# Fitting a minibinder to the Spermatogenesis-associated protein 20-like TRX domain-containing protein

This site on the Spermatogenesis-associated protein 20-like TRX domain-containing protein posed a mixed chemical problem. Hydrophobic side chains lay beside charged residues and loop backbone, so a binder had to cover the greasy surface without leaving polar groups stranded.

Target sequence: MTNRLAREPSPYLRQHADNPVDWYPWGDEAFRKAREEDKPLFVSVGYATCHWCHVMERESFGDDEAAALLNDVCVPVKVDREERPDVDGLLMAVSQVMNGSGGWPLNVLLTPAGLPFFAATYLPKRDLRACLWS

Starting binder, 86 residues: NYIQEKIEEILEVLKKLPDMDDEDKEKVLEELMEIVRRLLEEVDPDDPEEYILEIQLRILLAALEILLAEVRRRRDRDRDRRRRHQ

This is the structural model for those sequences.
């Protein structure tokens, strides 16, 4: 029913504990799983008062079909920018260099070695599915 | 942790890049990339804390490589313009 984010100290991460997405916090466990299963990581950065972060959570991360696709094709990682400003800053730099812009929610695909190959802000469910299908 | 502190320092320098001309940007980016490569030699991938720091360094290196390539392309275009005026 709940995922592992229920045990995190961040209230923002705990808000995602009832998502059908098998979320990991940022850490070695997520990257080792991605390496062992040969899957990219889908990293999503947000914060508690972010309007579009909550819209994406309701539309995609709370949707059973979108979550099943995420769980199947990648290792999903959720990041609270207030808890991890270092990770937020790093991934925002990636978005700035790849797209010329950034914002929240910030969504990045990484290889298991950490090489970024996709970055986008808010994605409606259709665009998220298209991104993961490829 | 020393590696984490260096990552944060590099990110602060990156915030100042827009204030530099392309010649200075290229020099700074080359220096930052060398620092990151040396830090990558120092990480212990068997230590869980350093495993994630290695990943963060590789992300940073990828961003720096993209930036350096962009700056070099701009400088090449500027040199080509100057040649056409001679």
């Amino acid at each position: 029913m709940t995922n592992r984010l229920a045990r995190e100290p961040s209230p923002y991460l705990r808000q995602h504990a009832d998502n059908p997405v098998d979320w990991y916090p940022w850490g070695d466990e997520a990257f080792r799983k991605a390496r062992e299963e040969d899957k990219p990581l889908f990293v999503s950065v947000g914060y508690a008062t972010c309007h579009w972060c909550h819209v994406m959570e309701r539309e995609s991360f709370g949707d059973d079909e979108a979550a099943a696709l995420l769980n199947d094709v990648c290792v999903p990682v959720k990041v609270d920018r207030e808890e991890r400003p270092d990770v937020d800053g790093l991934l925002m730099a990636v978005s700035q260099v790849m797209n010329g812009s950034g914002g929240w929610p910030l969504n990045v695909l990484l290889t298991p070695a950490g090489l970024p190959f996709f970055a986008a802000t808010y994605l409606p469910k259709r665009d998220l599915r298209a991104c993961l299908w490829s | 942790n020393y590696i984490q502190e260096k990552i944060e320092e590099i990110l602060e320098v990156l915030k100042k890049l827009p204030d530099m001309d392309d010649e200075d940007k290229e020099k700074v980016l080359e220096e930052l990339m060398e620092i990151v490569r040396r830090l990558l030699e120092e990480v212990d991938p068997d230590d869980p804390e350093e495993y994630i720091l290695e990943i963060q360094l590789r992300i940073l290196l990828a961003a720096l490589e993209i930036l350096l390539a962009e700056v070099r392309r701009r400088r090449d275009r500027d040199r080509d313009r100057r040649r056409r005026h001679q």

The binder's third helix ran from the target's W26 and F31, past L90, to V97, while its first helix met D86, G89 and L90. Every structure and effect described here came from a model, and none was checked by experiment. Each step edited the binder and was compared with the best design so far.

## The surface around target L90

The first step combined L11->N and R58->K, and predicted binding was far weaker. In the first helix, L11 had rested against target G89 and L90, while R58, in the third, had only grazed target A113. The model could not place this variant reliably, so no new contacts could be read. Putting a polar amide on a hydrophobic patch was a plausible cause.

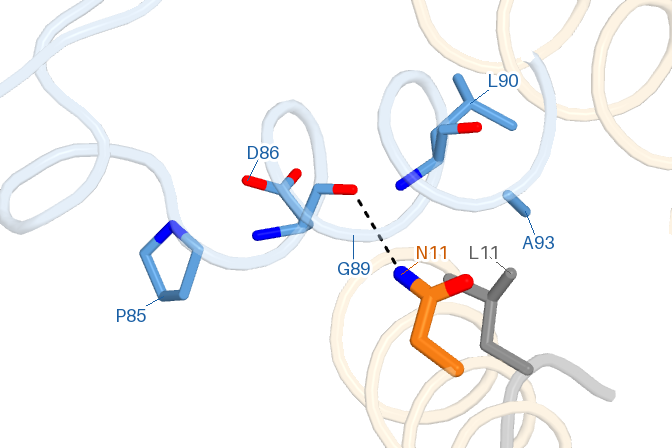
L11->N near target G89 and L90, with the old side chain in gray, the new one in orange and target residues in blue. Dashes in these pictures mark polar contacts in a single prediction; a bond that most other predictions lack is treated as absent in the text.

I52->L with I59->F, both in the third helix, was strongly disfavored by the calculation. I52 had covered target W26, G27 and F31, and I59 had sat among target W26, L90, L91 and G114. Again no trustworthy binding arrangement emerged. The phenyl ring may have been too large, although leucine's different branching could also have mattered.

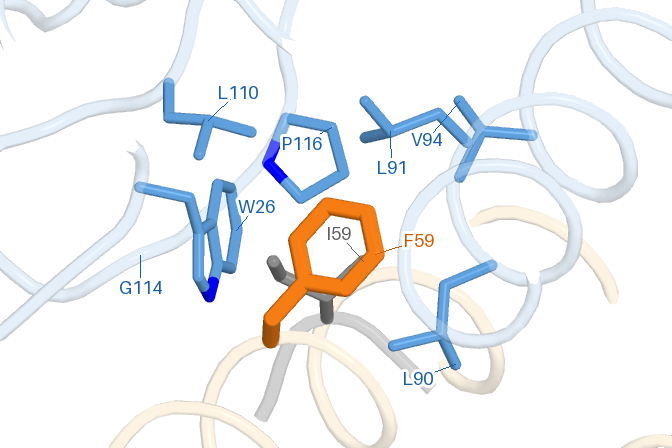
I59->F among target W26, L90, L91 and G114.

With I59->T and E70->K, the binder was predicted to bind better. T59 gave up some hydrophobic contact but stayed against target L90 and hydrogen-bonded to the G114 backbone. Farther along the helix, E70 had lacked a steady partner, whereas K70 hydrogen-bonded to the backbone of target V97. Binder A63 also settled against target V94. Either new bond could have helped, and both edits were carried forward.

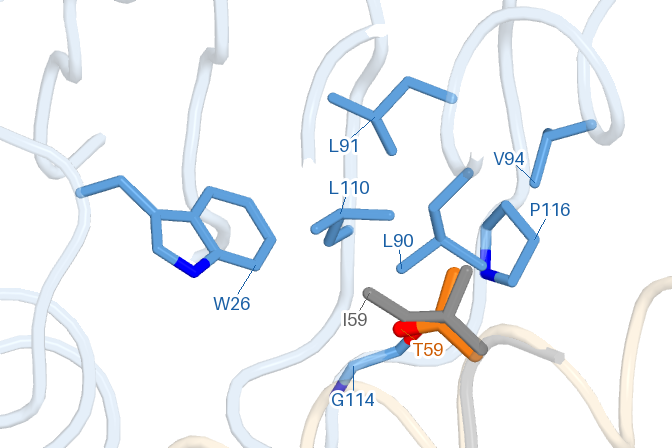
I59->T beside target L90 and G114.

## Along the third helix, from target D28 to M98

D22->N and Y51->P left predicted binding about the same. Position 22, in the second helix, had no lasting target contact in either form. Y51 had lain against target D28, R32 and R35, hydrogen-bonding to the last, while proline merely brushed D28. Those tyrosine contacts were apparently dispensable, but the edits were not kept.

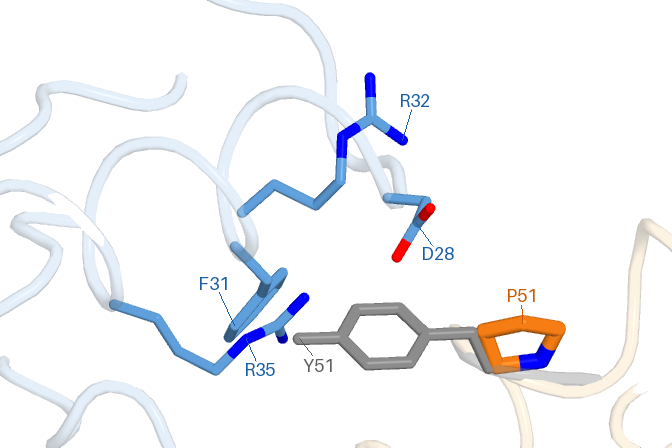
Y51->P near target D28, R32 and R35.

The pair I66->G and L67->V was predicted to destabilize the complex. Both original side chains had leaned on target V97. Valine still did, but glycine hardly reached it. Reduced hydrophobic cover, or glycine's tendency to loosen a helix, could have accounted for the loss.

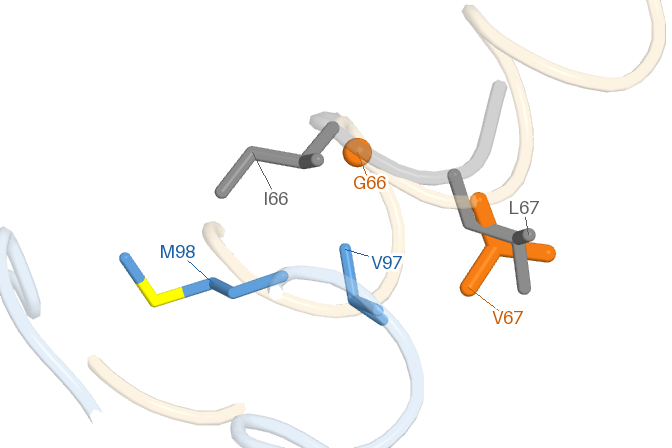
I66->G and L67->V beside target V97 and M98.

Predicted binding was also weaker after E8->Q and I52->A. Position 8, in the first helix, only skimmed target D86 either way. Alanine at 52 kept contact with target G27 but lost W26 and F31, suggesting that a methyl group was too small to cover these rings. Binder Q56 switched its hydrogen bond from target W26 to D86, and Y51 lost its bond to target R35.

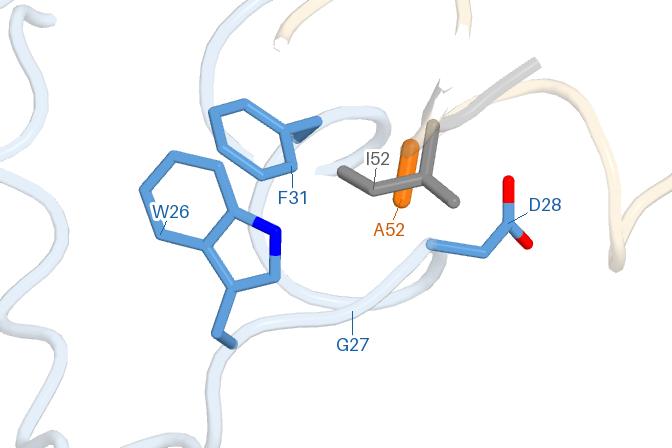
I52->A near target W26, G27 and F31.

The calculation favored the next step, E54->A with A62->G. Position 54 had no steady target contact before or after. A62 had pressed on target P116, whereas glycine only lightly touched L115 and P116. Elsewhere, binder R58 gained a hydrogen bond to the target's A113 backbone, I66 reached target M98, and K70 bonded to the M98 backbone. Removing a methyl group may have let the helix settle closer, though alanine at 54 could also have steadied it. Both edits joined the best design so far.

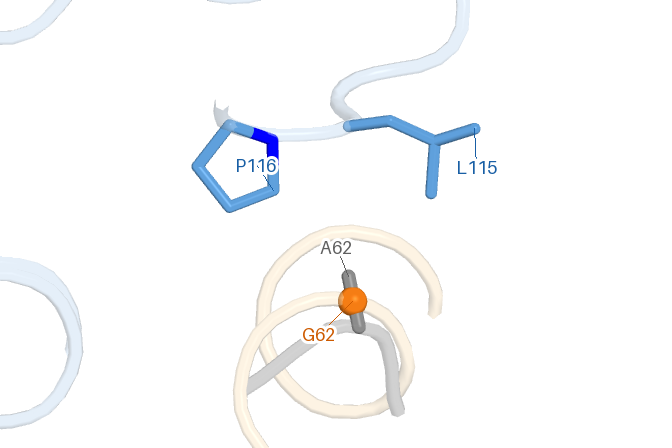
A62->G beside target L115 and P116.

Q4->K with I52->V made no appreciable difference to predicted binding and was not retained. In the first helix, K4 turned a simple contact with target D86 into a salt bridge. V52 kept target W26 and G27 but exchanged F31 for D28, which binder Y51 no longer touched. The changes may have offset each other, or each may have mattered little.

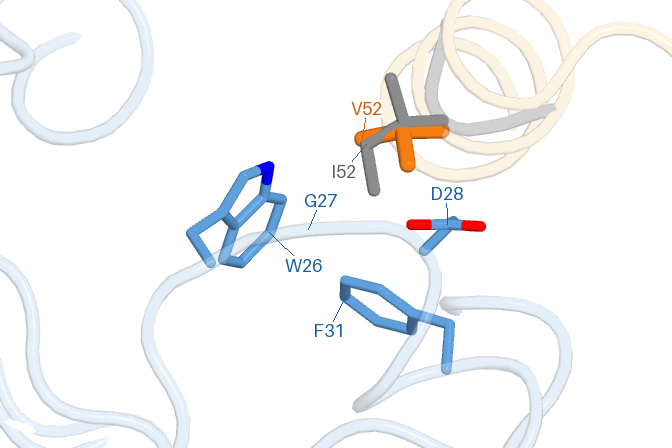
I52->V near target W26, G27, D28 and F31.

## The target helix from D86 to V97

The variant carrying L11->F and A63->M was predicted to bind worse. F11 added target A93 to leucine's contact with L90, and M63 spread from target V94 onto A93 and V97. Binder P45 gained a backbone hydrogen bond to target R32, but K70 lost its bond to M98. The extra bulk may have propped the helices apart despite touching more residues.

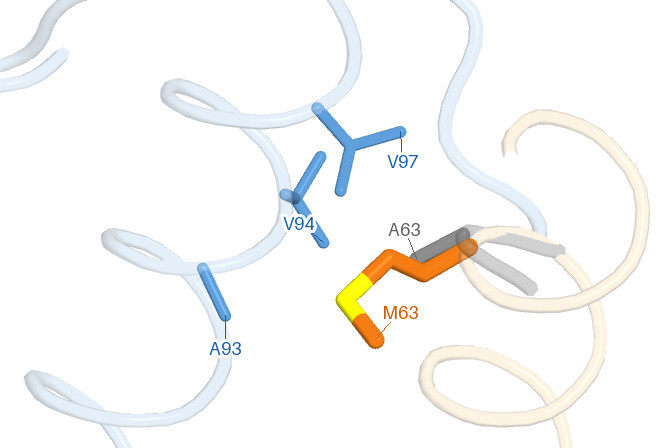
A63->M against target A93, V94 and V97.

Q56->E together with L60->Y, midway along the third helix, was predicted to bind much more weakly. E56 preserved glutamine's hydrogen bond to target W26 and its contacts with W26 and L90. It added a salt bridge to target R84, but also brought negative charge close to D86. Y60 touched target L90 as leucine had, while binder L11 lost that contact. Charge repulsion and crowding by the ring were both plausible explanations.

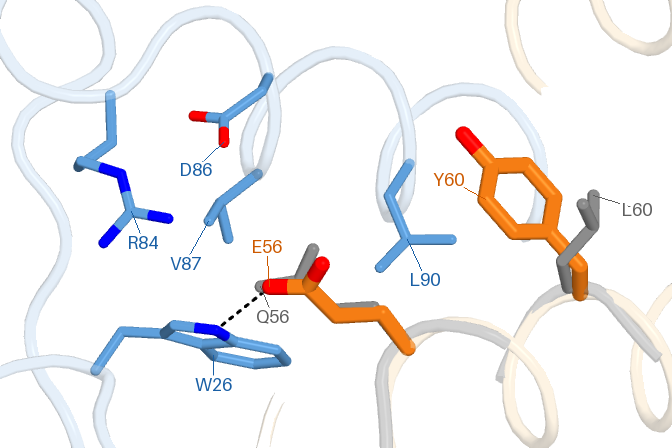
Q56->E and L60->Y near target W26, R84, D86 and L90.

A63->S plus L67->V was disfavored by the calculation. Alanine had nestled against target V94, whereas serine made only glancing contact with V94, V97 and P116, and its hydroxyl probably suited these nonpolar neighbors poorly. V67 still met target V97. Both steps containing L67->V had now lowered predicted binding, so the shorter side chain might have shared responsibility.

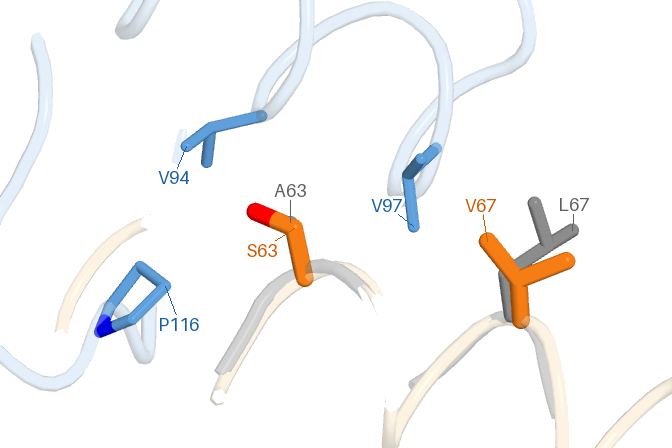
A63->S and L67->V near target V94, V97 and P116.

## Target W26 and the G114 loop

Predicted binding became far weaker with I52->F and T59->I. F52 touched the same target residues as isoleucine: W26, G27 and F31. I59 contacted target W26, L90, L110 and G114 but could not make threonine's backbone hydrogen bond. Binder Q56 lost its hold on target W26, and Y51 left D28, suggesting that the larger side chains had displaced this stretch of helix.

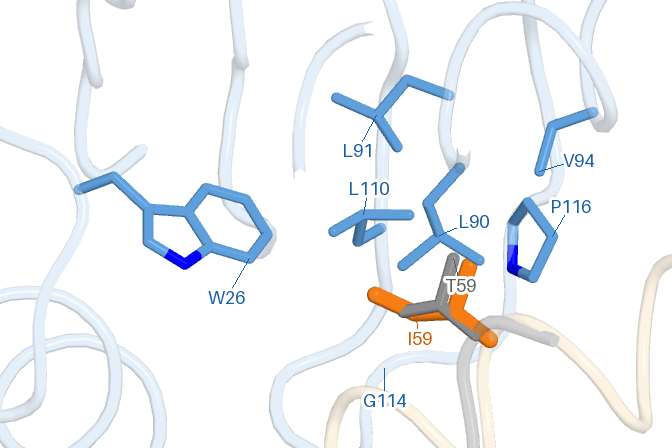
T59->I among target W26, L90, L110 and G114.

Pairing I52->D with T59->I was predicted to destabilize the complex. I59 again traded the G114 hydrogen bond for nonpolar contact. D52 replaced isoleucine's hydrophobic cover with a hydrogen bond to target W26 and a salt bridge to R84, close to the like-charged D86. Binder Q56 switched its bond from W26 to D86, I55 shifted from target A113 toward W26, and Y51 left R32. The predicted loss was smaller than in the previous step, so alongside I59, aspartate at 52 was better tolerated than phenylalanine.

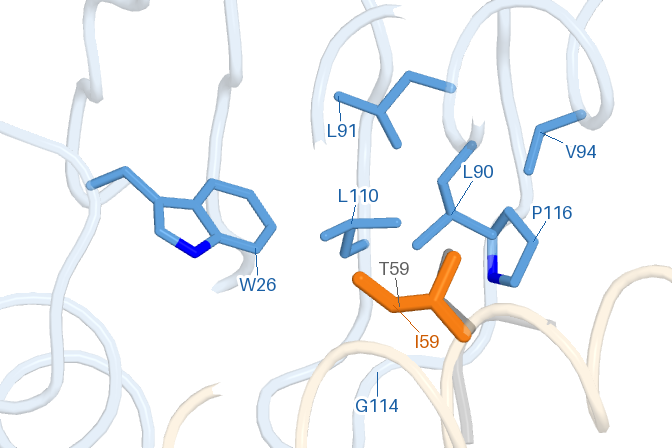
T59->I, made here with I52->D, near target W26, L90 and G114.

## The flanks near target M98, A93 and F31

With P45->W and K70->W, the binder was predicted to bind more weakly. Position 45, in a loop, only grazed target R32 in either form. W70 found no steady partner, forfeiting lysine's hydrogen bonds to the backbone of target V97 and M98, and binder R58 lost its bond to A113. These lost backbone interactions were the likeliest cause.

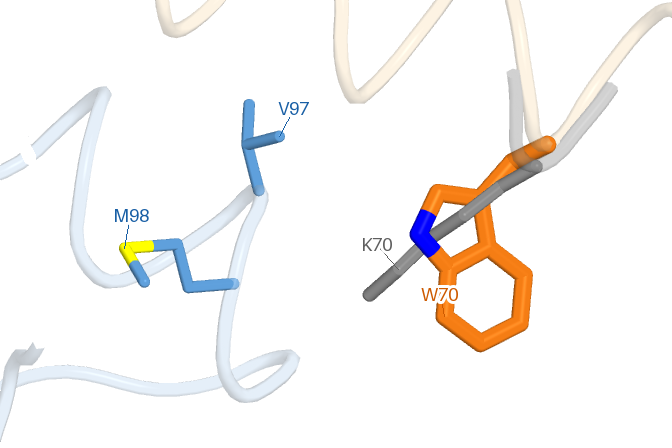
K70->W near target V97 and M98.

The calculation strongly disfavored L11->V with L60->E. Valine lost leucine's contact with target L90 and scarcely reached G89 and A93. E60 remained against L90, placing a charged side chain where a hydrophobic one had been. Both edits probably left that target leucine less suitably covered.

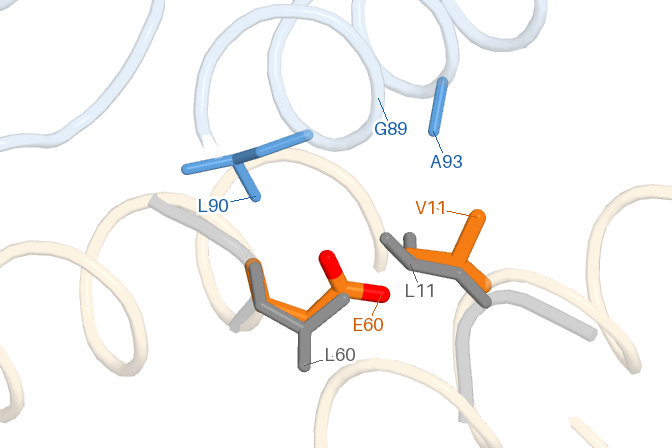
L11->V and L60->E around target G89, L90 and A93.

After L11->I and I55->V, predicted binding was essentially unchanged, and neither edit was kept. I11 maintained contact with target L90 and added A93. In the third helix, V55 held on to target F31 but lost A113. Both conservative swaps preserved the main hydrophobic partner, which may explain the tolerance.

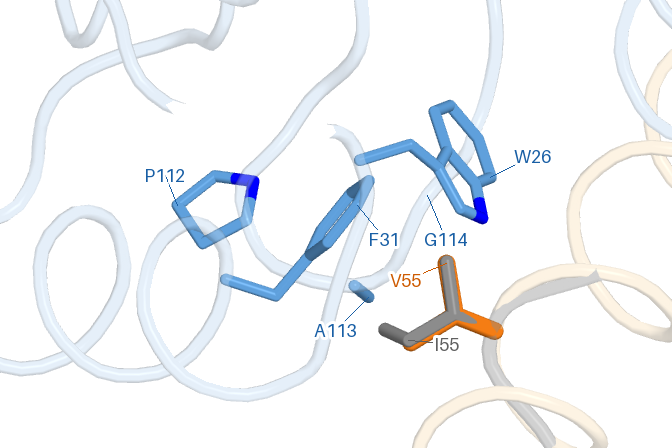
I55->V between target F31 and A113.

I55->L with L67->Y was predicted to bind far worse. Like valine, L55 kept target F31 and lost A113, while Y67 still lay against target V97. However, binder I52 came away from target W26 and F31, and Y51 from R32. Leucine's different shape or tyrosine's bulk may have tilted the helix.

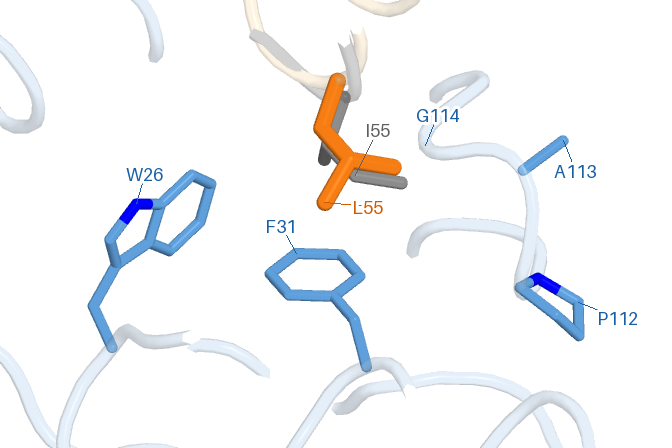
I55->L between target F31 and A113.

## The whole interface

The best design overall carried E54->A, I59->T, A62->G and E70->K. It was predicted to bind far more tightly than the start, with a confidently modelled interface.

Final sequence: NYIQEKIEEILEVLKKLPDMDDEDKEKVLEELMEIVRRLLEEVDPDDPEEYILAIQLRTLLGALEILLAKVRRRRDRDRDRRRRHQ

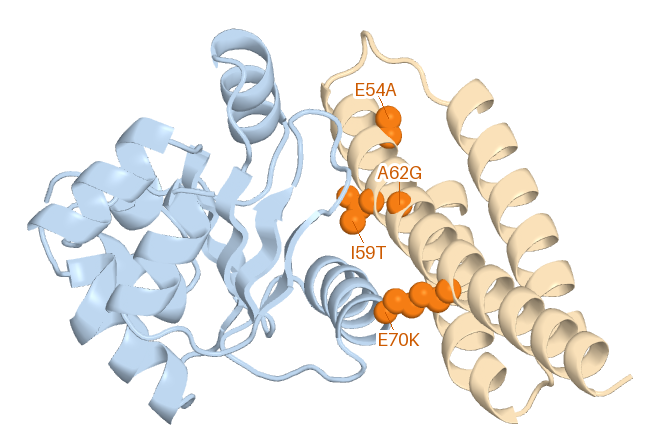
The final complex, with the target in pale blue, the binder in pale orange and side chains that differ from the start as orange spheres.

Because edits came in pairs, the preferences at single positions remained inferences. The predictions favored medium-sized aliphatic side chains on the hydrophobic surface: binder I52 and I55 at target W26 and F31, L60 and leucine or isoleucine 11 at L90, and I66 and L67 around V97 and M98. They favored small residues where the helix passed target P116 and V94, namely G62 and A63.

The favored polar contacts were mostly hydrogen bonds to the target's backbone, from binder R58 to A113, T59 to G114, and K70 to V97 and M98, along with neutral Q56 bonding to W26. Added salt bridges came with no net predicted gain. The predictions argued against new aromatic rings at 11, 52, 59, 60, 67 or 70, acidic side chains beside target D86 or L90, and trimming the hydrophobic residues until they no longer reached their partners.